# Antibody Fv mutations against a STAS domain-containing protein, worked through one candidate at a time

The target is a STAS domain-containing protein from Pseudomonadota.

Target sequence: MAIKITEQSDTLTHISIADEMTIYTVLEQKNELLAQLKPGQQLQLDLSAVPEIDSAGMQLLIHLKKKAKQLDNEFSLTNHSQTVVEVIGLFNLTSFFGDPIVITADRSAS

Starting antibody, heavy and light variable domains: VH: QVQLKESGPGLVAPSQSLSITCTVSGFSLTDYAVNWIRQPPGKGLEWLGMIWSDGDTSYNSALKSRLSITKDNSKSQVFLKMNSLQTDDTARYYCARTGGRKKPIGGFEYWGQGTLVTVSA VL: DIQMTQTTSSLSASLGDRVTISCRASHDIDGNLNWYQQKPDGTLKLLIYYEDILNSGVPSRFSGSGSGTDYSLTISNLEQEDVATYFCQQNYNNRATFGGGTKLEIK

Predicted structure:
């Protein structure tokens, strides 16, 4: 499965995503990821193995961050692929996710 | 295993006071809020109020003058008191818990079986 | 106070159907909307919370959607065990209110 729980405790769930996050995948991914948003806990998504993300994938990440706030869940994105970093910057969402993400507006293509 | 169970008087005369006890197990009342909900026969659900993990309370604004919710953390009991009962207070009374620790976030995930209270002369 | 309206009080459908139950809030509740199932024996069960999050153990044929003041519960591939009354409930302001309920029957 492209979504793997790599660590889980009473306070933390860590998930690795090894699939694209696009209009073709987000419906199933949404249900699986929402099930992991536990009230008052922490959820970390490792995106290093995500080869492609489109606007639907970004909308899913935004949705998860907003739901996490409602659930008092500490949600963070970890280990971004180059593609994910670029799309986050393109949508001007670096501060919204609060992760140490390089702002693409200050970079040539890399 | 999380459980809630209501215990009440069954039959109460009009103008009297209602007292219902919710006994809980599988969690601590210092960690979770508990809510009270009632359902008149054949009708919908009406939220009455809640007691927060820290002991603060919130009440249905229409019923606030007649309601008191208290608890005893050491006995794992939550108490509902309602004054000046009328026949339209006849209902099944439930206690319920949300999923969020400390804060009353989420939906009512755990319900008691409810206790029927009939207000009749 | 925030009032919740379920304009359809009863609904009849066939096994295998897809049904949608609507719920409207008097004020924007920003996705703070839960759905409950009450079986004919009176048993209450949380189905969905915060608009679209499926509660643990609830079949995936249940789904929620909506925003602002307008919300829906969808049941796909209707089964006999889905005979129940469905309530929406808001918790935007820590003063919960319920819709009037929608009774679902299977013909």
């Amino acid at each position: 499965m492209a979504i793997k729980i790599t660590e889980q405790s009473d306070t933390l769930t860590h998930i690795s995503i090894a699939d694209e996050m696009t209009i073709y995948t987000v419906l199933e991914q949404k249900n699986e990821l929402l099930a992991q948003l536990k009230p008052g806990q922490q959820l970390q998504l490792d995106l290093s193995a995500v080869p492609e993300i489109d606007s639907a994938g970004m909308q899913l990440l935004i949705h998860l961050k907003k739901k996490a706030k409602q659930l008092d869940n500490e949600f963070s994105l970890t280990n971004h692929s180059q593609t994910v970093v670029e799309v986050i910057g393109l949508f001007n969402l670096t501060s919204f996710f609060g992760d140490p993400i390089v702002i693409t507006a200050d970079r040539s293509a890399s | 295993q999380v459980q809630l169970k209501e215990s009440g008087p069954g039959l109460v005369a009009p103008s009297q006071s209602l007292s219902i006890t919710c006994t809980v197990s599988g969690f601590s009342l210092t960690d979770y809020a508990v809510n009270w909900i009632r359902q008149p026969p054949g009708k919908g659900l009406e939220w009455l109020g809640m007691i927060w993990s820290d002991g603060d309370t919130s009440y249905n604004s229409a019923l606030k003058s007649r309601l008191s919710i208290t608890k005893d953390n050491s006995k794992s009991q939550v108490f509902l008191k309602m004054n000046s009962l009328q026949t339209d207070d006849t209902a099944r009374y439930y206690c319920a818990r949300t999923g969020g620790r400390k804060k009353p976030i989420g939906g009512f995930e755990y319900w008691g079986q409810g206790t029927l209270v009939t207000v009749s002369a | 106070d925030i009032q919740m309206t379920q304009t359809t009080s009863s609904l009849s459908a066939s096994l295998g159907d897809r049904v949608t139950i609507s719920c409207r809030a008097s004020h924007d509740i920003d996705g703070n909307l839960n759905w409950y199932q009450q079986k004919p024996d009176g048993t209450l069960k949380l189905l969905i919370y915060y608009e679209d999050i499926l509660n643990s153990g609830v079949p995936s044929r249940f789904s929620g959607s909506g925003s602002g003041t307008d919300y829906s519960l969808t049941i796909s591939n209707l089964e006999q065990e889905d005979v129940a009354t469905y309530f929406c409930q808001q918790n935007y302001n820590n003063r919960a209110t319920f819709g009037g309920g929608t009774k679902l029957e299977i013909k």

Both the structures and the binding outcomes here are computational estimates, derived from predicted interfaces; nothing has been measured in the lab. Residues are numbered sequentially along each chain.

## 1. Light Glu51Tyr and light Asp52Asn

Light Glu51Tyr plus light Asp52Asn, both in CDR-L2, was predicted to reduce affinity for the target by a large margin compared with the starting antibody. In that antibody, Glu51 formed a salt bridge with the target's Lys67, while Asp52 formed salt bridges with Lys30 and Lys67 and a hydrogen bond to His63. The double mutant had no reliable predicted pose, so its new contacts can't be read. A likely reason is that both mutations removed a negative charge facing target lysines. The starting antibody remained the working design.

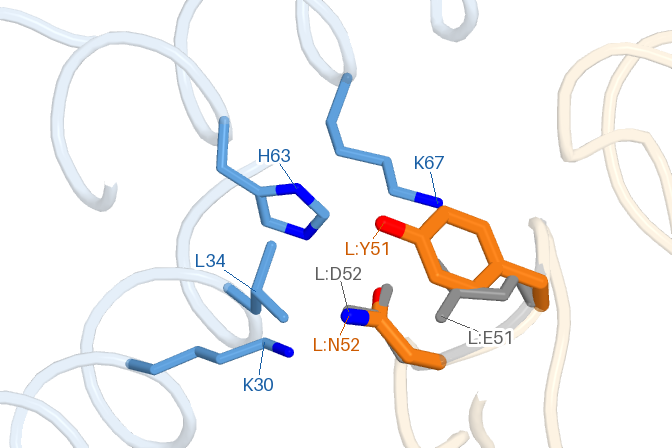
Light Glu51Tyr and Asp52Asn laid onto the earlier design's pose, near target residues Lys30, Leu34, His63 and Lys67; old side chains are gray, new ones orange and target residues blue. Here and below, any dashes link polar atoms that lie close in one sampled model; the discussion ignores those that don't recur across predictions.

## 2. Heavy Gly99Leu

The variant with heavy Gly99Leu, in CDR-H3, behaved as an improved binder in the predictions. Gly99 had only grazed the target's Pro39, whereas Leu99 packed against it. Glycine has no side chain to offer, so the gain probably came from putting a nonpolar group against a nonpolar proline. This was a single mutation, so the predicted improvement belongs to it alone. Leu99 went into the working design.

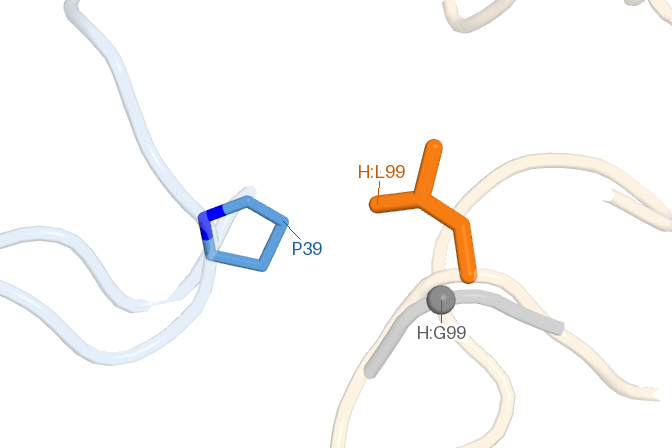
Heavy Gly99Leu beside the target's Pro39, with the old binder laid onto the new pose.

## 3. Light Asp52Glu and light Asn91Leu

Light Asp52Glu in CDR-L2 with light Asn91Leu in CDR-L3 was predicted to strengthen binding to the target. Glu52 kept everything Asp52 had done: the salt bridges with the target's Lys30 and Lys67 and the hydrogen bond to His63. It also packed against Leu34, His63 and Lys67. Glutamate has the same charge on a longer side chain, which probably explains the wider contact. Position 91 had no steady target contact before or after, so any contribution from Leu91 is unresolved. Both mutations were carried forward.

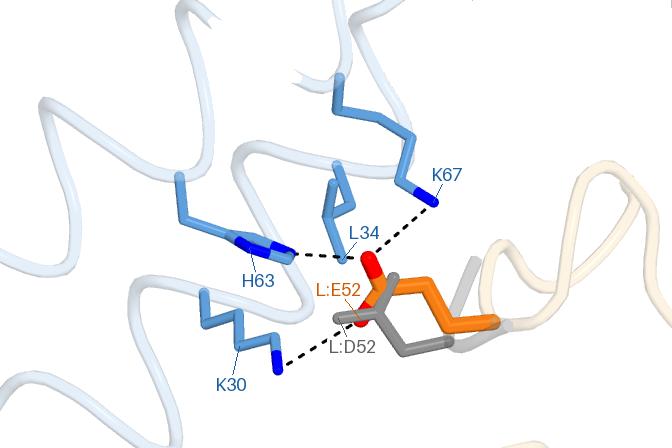
Light Asp52Glu near target residues Lys30, Leu34, His63 and Lys67.

## 4. Heavy Ile105Trp and light Ile53Trp

Compared with the working design, heavy Ile105Trp in CDR-H3 plus light Ile53Trp in CDR-L2 was predicted to reduce affinity for the target, and by a lot. Ile105 had packed on the target's Pro39 and Leu71, and Ile53 on Leu34 and Lys67. With both tryptophans in place, no trustworthy pose came out. Tryptophan is nonpolar but much larger than isoleucine, so crowding is a reasonable guess, though the pair can't say which site suffered. Both isoleucines stayed.

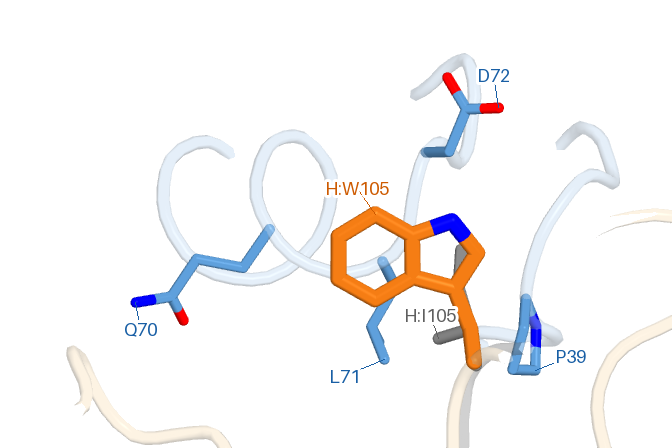
Heavy Ile105Trp laid onto the earlier design's pose, near target residues Pro39, Gln70, Leu71 and Asp72.

## 5. Heavy Lys103Gln and light Tyr50Leu

The variant with heavy Lys103Gln, in CDR-H3, and light Tyr50Leu, in CDR-L2, behaved as a compromised binder in the predictions. Lys103 had formed a salt bridge with the target's Asp72; Gln103 held no steady contact. Leu50 kept its backbone hydrogen bond to Lys67 and its packing on Gln70 and Leu71, but lost the hydrogen bond that the tyrosine side chain had made to the backbone of Gln70. The pose also shifted, and light Ile53 lost its packing on Lys67. Fewer polar and charged contacts probably contributed, but the two mutations can't be separated. Neither was kept.

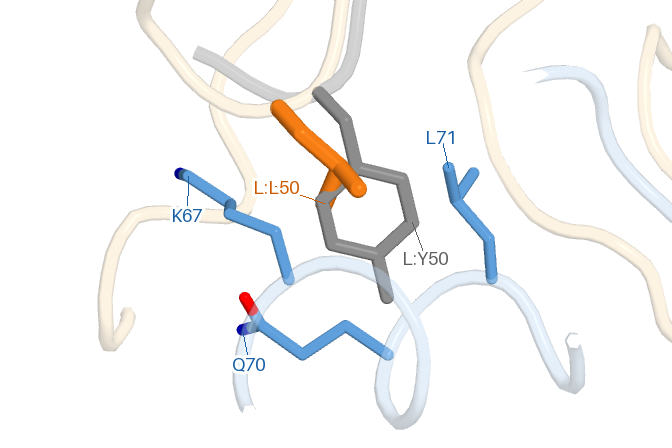
Light Tyr50Leu near target residues Lys67, Gln70 and Leu71.

## 6. Heavy Leu99Trp and light Tyr49Leu

Heavy Leu99Trp in CDR-H3 with light Tyr49Leu, a framework position, was predicted to weaken binding to the target. Trp99 still packed on the target's Pro39, as Leu99 had. Tyr49 had packed on Pro39 and Leu71, while Leu49 held no steady contact, and the pose moved. Losing the larger aromatic side chain at 49 may be part of the story, but Trp99 was changed at the same time. The working design kept Leu99 and Tyr49.

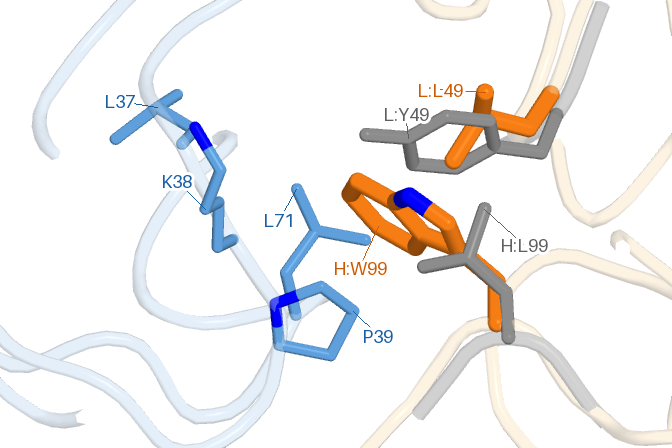
Heavy Leu99Trp and light Tyr49Leu near target residues Leu37, Lys38, Pro39 and Leu71.

## 7. Heavy Asp31Ser and light Asp30Phe

Compared with the working design, heavy Asp31Ser in CDR-H1 plus light Asp30Phe in CDR-L1 was predicted to reduce affinity for the target. The contacts don't explain this. Heavy residue 31 had no steady target contact either way, and light residue 30 kept its hydrogen bond to the target's Gln70, which comes from the backbone and so survived the new side chain. Both mutations removed a negative charge, which could matter near a lysine-rich surface, but that is only a possibility. Both aspartates stayed.

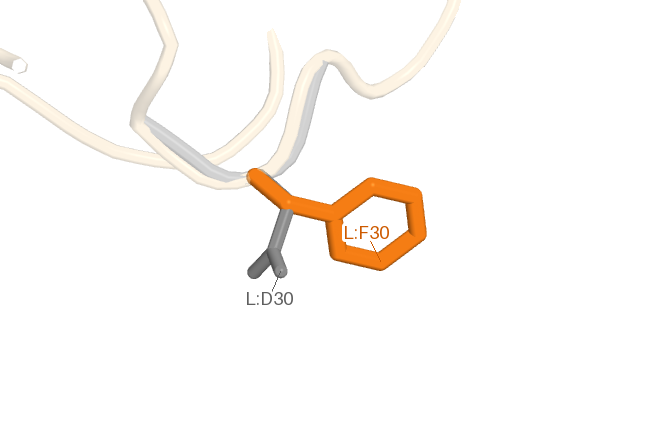
Light Asp30Phe, with the old binder laid onto the new pose and no target residue close enough to be drawn.

## 8. Heavy Ile105Val

The variant with heavy Ile105Val, in CDR-H3, behaved as a compromised binder in the predictions. Ile105 had packed on the target's Pro39 and Leu71; Val105 only brushed them. Valine is also nonpolar but smaller, so it probably filled less of the space in this version of the antibody. With only one mutation, the predicted loss is its own. Ile105 was retained.

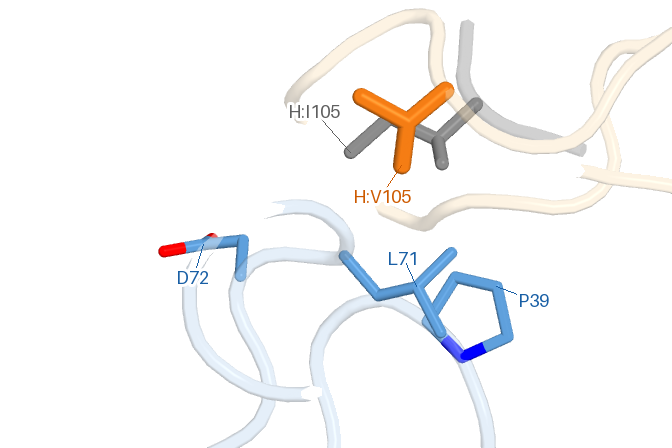
Heavy Ile105Val near target residues Pro39, Leu71 and Asp72.

## 9. Heavy Ile105Asp and light Glu51Ser

Heavy Ile105Asp in CDR-H3 with light Glu51Ser in CDR-L2 was predicted to weaken binding to the target severely. Asp105 made only marginal contact with the target's Pro39, Gln70 and Leu71, where Ile105 had packed on Pro39 and Leu71. Ser51 scarcely reached Lys67, the former salt-bridge partner of Glu51. The likely trouble is a charge placed among nonpolar groups at one site and a charge removed opposite a lysine at the other, in unknown proportions. The working design was unchanged.

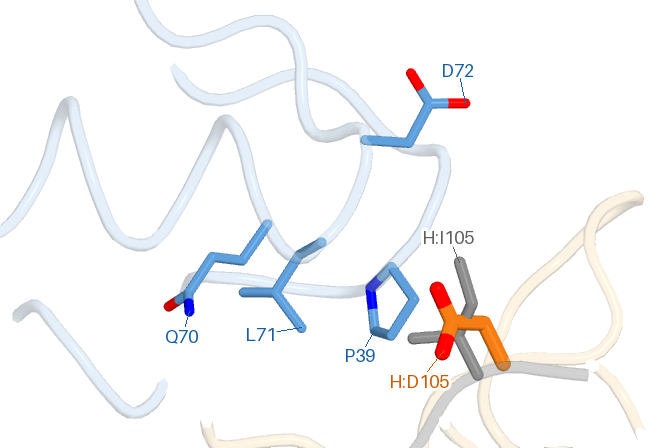
Heavy Ile105Asp near target residues Pro39, Gln70, Leu71 and Asp72.

## 10. Heavy Leu99Gly and heavy Ile105Met

Compared with the working design, heavy Leu99Gly plus heavy Ile105Met, both in CDR-H3, was predicted to reduce affinity for the target. Gly99 lost the packing on the target's Pro39. Met105 still packed on Leu71 and picked up Asp72, but no longer packed on Pro39. Less nonpolar cover over that proline is the probable cause. Since Gly99Leu had helped on its own, the return to glycine is a plausible contributor, but Met105 wasn't tested separately. Leu99 and Ile105 remained.

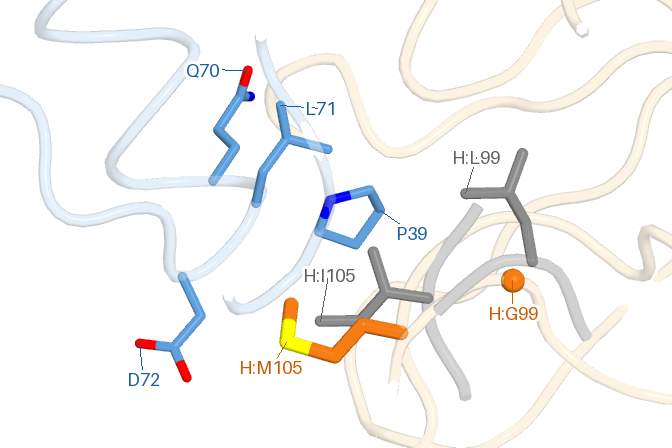
Heavy Leu99Gly and Ile105Met near target residues Pro39, Gln70, Leu71 and Asp72.

## 11. Heavy Gly100Ile and light Tyr49Phe

The variant with heavy Gly100Ile, in CDR-H3, and light Tyr49Phe, in the framework, behaved as a badly compromised binder in the predictions. Gly100 had merely skimmed the target's Pro39, and Tyr49 had packed on Pro39 and Leu71. No dependable pose was predicted for the variant, so the contacts can't show what failed. Isoleucine adds bulk where glycine had none, which may have been hard to fit. Neither mutation was adopted.

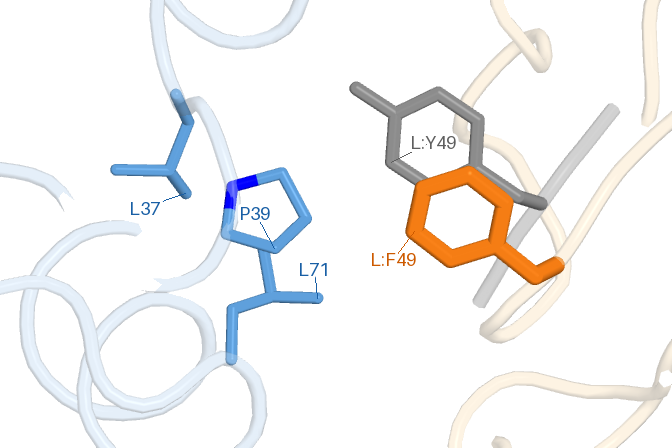
Light Tyr49Phe near target residues Leu37, Pro39 and Leu71.

## 12. Heavy Leu99Lys

Heavy Leu99Lys, in CDR-H3, was predicted to weaken binding to the target. Lys99 still packed on the target's Pro39, just as Leu99 had, so the contact list alone doesn't account for the drop. A plausible reason is that a positive charge gains little beside a nonpolar proline. This was a single mutation, so the comparison with leucine is a clean one. Leu99 stayed.

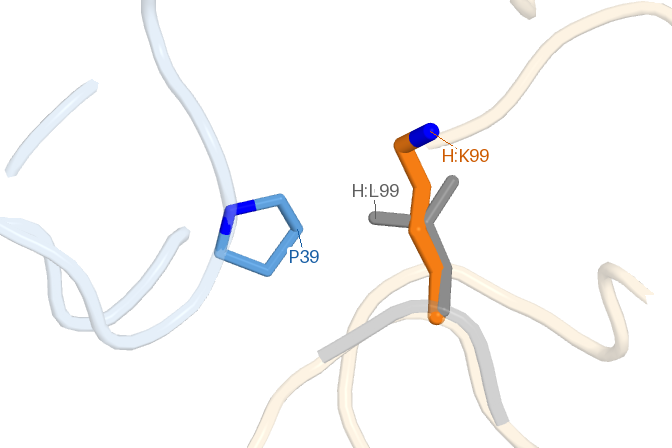
Heavy Leu99Lys beside the target's Pro39, with the old binder laid onto the new pose.

## 13. Heavy Arg101Pro and light Tyr50Gln

Compared with the working design, heavy Arg101Pro in CDR-H3 plus light Tyr50Gln in CDR-L2 was predicted to enhance affinity for the target. Arg101 had no steady target contact, whereas Pro101 packed on the target's Gly40. Gln50 kept the backbone hydrogen bond to Lys67 and the packing on Gln70 and Leu71, and added packing on Lys67. Its side chain now hydrogen-bonded to Gln70 itself, where the tyrosine had bonded to that residue's backbone. The new contacts on both chains may each have helped, but the credit can't be divided. Both mutations joined the working design.

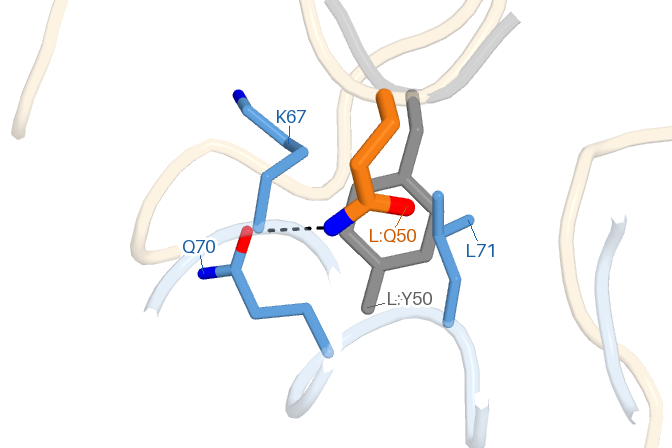
Light Tyr50Gln near target residues Lys67, Gln70 and Leu71.

## 14. Heavy Leu99Ala and heavy Gly100Trp

The variant with heavy Leu99Ala and heavy Gly100Trp, neighbors in CDR-H3, behaved as a compromised binder in the predictions. Trp100 made plenty of contact, packing on the target's Lys38, Pro39 and Leu71 and hydrogen-bonding to the backbone of Leu71. Meanwhile Ala99 hardly met Pro39, heavy Pro101 came off Gly40, and light Gln50 stopped packing on Gln70. The bulky tryptophan probably gained its contacts at its neighbors' expense. The working design kept Leu99 and Gly100.

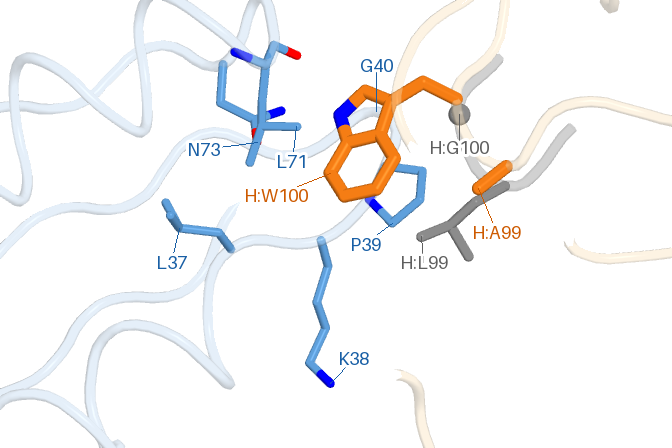
Heavy Leu99Ala and Gly100Trp near target residues Leu37, Lys38, Pro39, Gly40, Leu71 and Asn73.

## 15. Heavy Pro101Ala and light Tyr49Phe

Heavy Pro101Ala in CDR-H3 with light Tyr49Phe in the framework was predicted to leave binding to the target about unchanged. Ala101 lost the packing on the target's Gly40, yet Phe49 packed on Pro39 and Leu71 just as Tyr49 had. The aromatic ring, common to both residues, is probably what matters most at 49. With no clear gain, neither mutation was carried forward, so Pro101 and Tyr49 stayed.

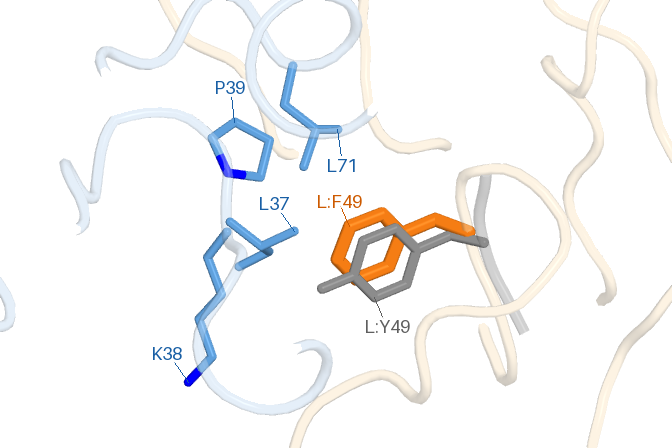
Light Tyr49Phe near target residues Leu37, Lys38, Pro39 and Leu71.

## 16. Heavy Leu99Met and heavy Ile105Val

Compared with the working design, heavy Leu99Met plus heavy Ile105Val, both in CDR-H3, was predicted to enhance affinity for the target. Met99 packed on the target's Pro39 as Leu99 had, and Val105 packed on Leu71 as Ile105 had in this version. The listed contacts are the same, so they don't explain the gain. Val105 had looked worse by itself in candidate 8, but the surrounding residues had changed since then, and Met99 came with it here. Both mutations were carried forward.

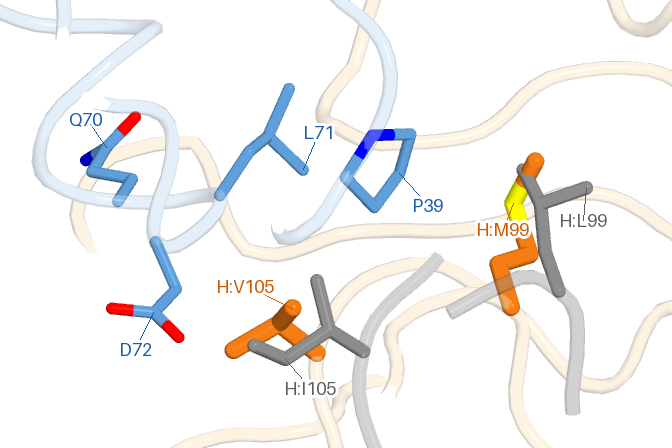
Heavy Leu99Met and Ile105Val near target residues Pro39, Gln70, Leu71 and Asp72.

## 17. Light Gln50Tyr

The variant with light Gln50Tyr, in CDR-L2, behaved as a severely compromised binder in the predictions. Tyr50 kept the backbone hydrogen bond to the target's Lys67 and packed on Lys67, Gln70 and Leu71, but the side-chain hydrogen bond to Gln70 was gone. That lost polar contact is the likeliest reason, though it seems small for so large a drop. As a single mutation, it does show a clear predicted preference for glutamine in this background. Gln50 stayed.

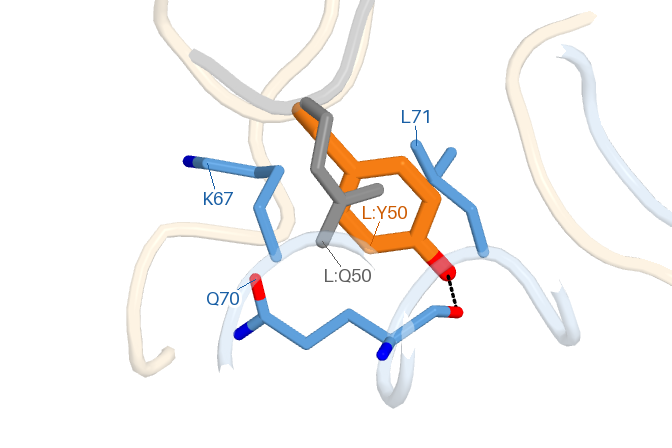
Light Gln50Tyr near target residues Lys67, Gln70 and Leu71.

## The final design

The best design overall was the one from candidate 16, predicted to bind far better than the starting antibody. It carries heavy Gly99Met, Arg101Pro and Ile105Val, and light Tyr50Gln, Asp52Glu and Asn91Leu.

Final antibody, heavy and light variable domains: VH: QVQLKESGPGLVAPSQSLSITCTVSGFSLTDYAVNWIRQPPGKGLEWLGMIWSDGDTSYNSALKSRLSITKDNSKSQVFLKMNSLQTDDTARYYCARTMGPKKPVGGFEYWGQGTLVTVSA VL: DIQMTQTTSSLSASLGDRVTISCRASHDIDGNLNWYQQKPDGTLKLLIYQEEILNSGVPSRFSGSGSGTDYSLTISNLEQEDVATYFCQQLYNNRATFGGGTKLEIK

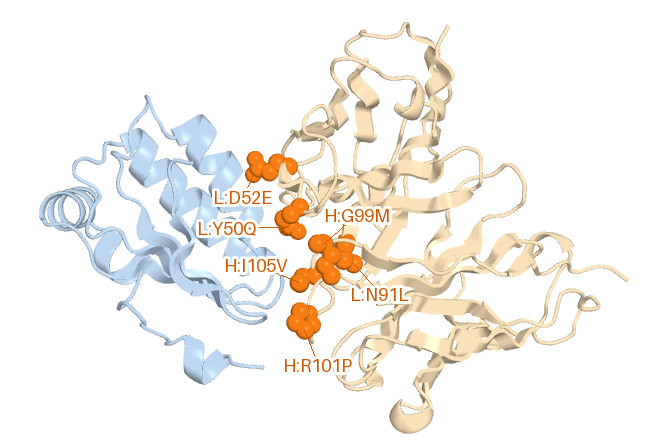
The whole final complex, with the target in pale blue, the binder in pale orange and the side chains that differ from the start as orange spheres.

## What this target wants from a binder

The predictions favor acidic side chains in CDR-L2 facing the target's Lys30 and Lys67. Glutamate at light 51 and 52 fits that role, and both pairs that removed acid there fell sharply. Light 50 favors glutamine, which can hydrogen-bond to Gln70, at least in the later background. Light 49 favors an aromatic residue against Pro39 and Leu71; phenylalanine looked tolerable, while leucine lost the contact.

In CDR-H3, heavy 99 favors a flexible nonpolar side chain on Pro39, either leucine or methionine. Lysine was worse on its own, and glycine, alanine and tryptophan appeared only in weaker pairs. Heavy 105 favors a mid-sized aliphatic residue on Leu71, with the choice between isoleucine and valine depending on the background; aspartate and tryptophan there came with large predicted losses. Lysine at heavy 103 suits Asp72 by charge, though its replacement was only tested alongside another mutation.

Be wary of bulk at heavy 100, where both replacements for glycine sat in weaker pairs, and of tryptophan at light 53, where isoleucine packs on Leu34. Proline at heavy 101 reaches Gly40, but that contact looks dispensable. More contact isn't automatically better: the tryptophan at heavy 100 gained several and still came out behind.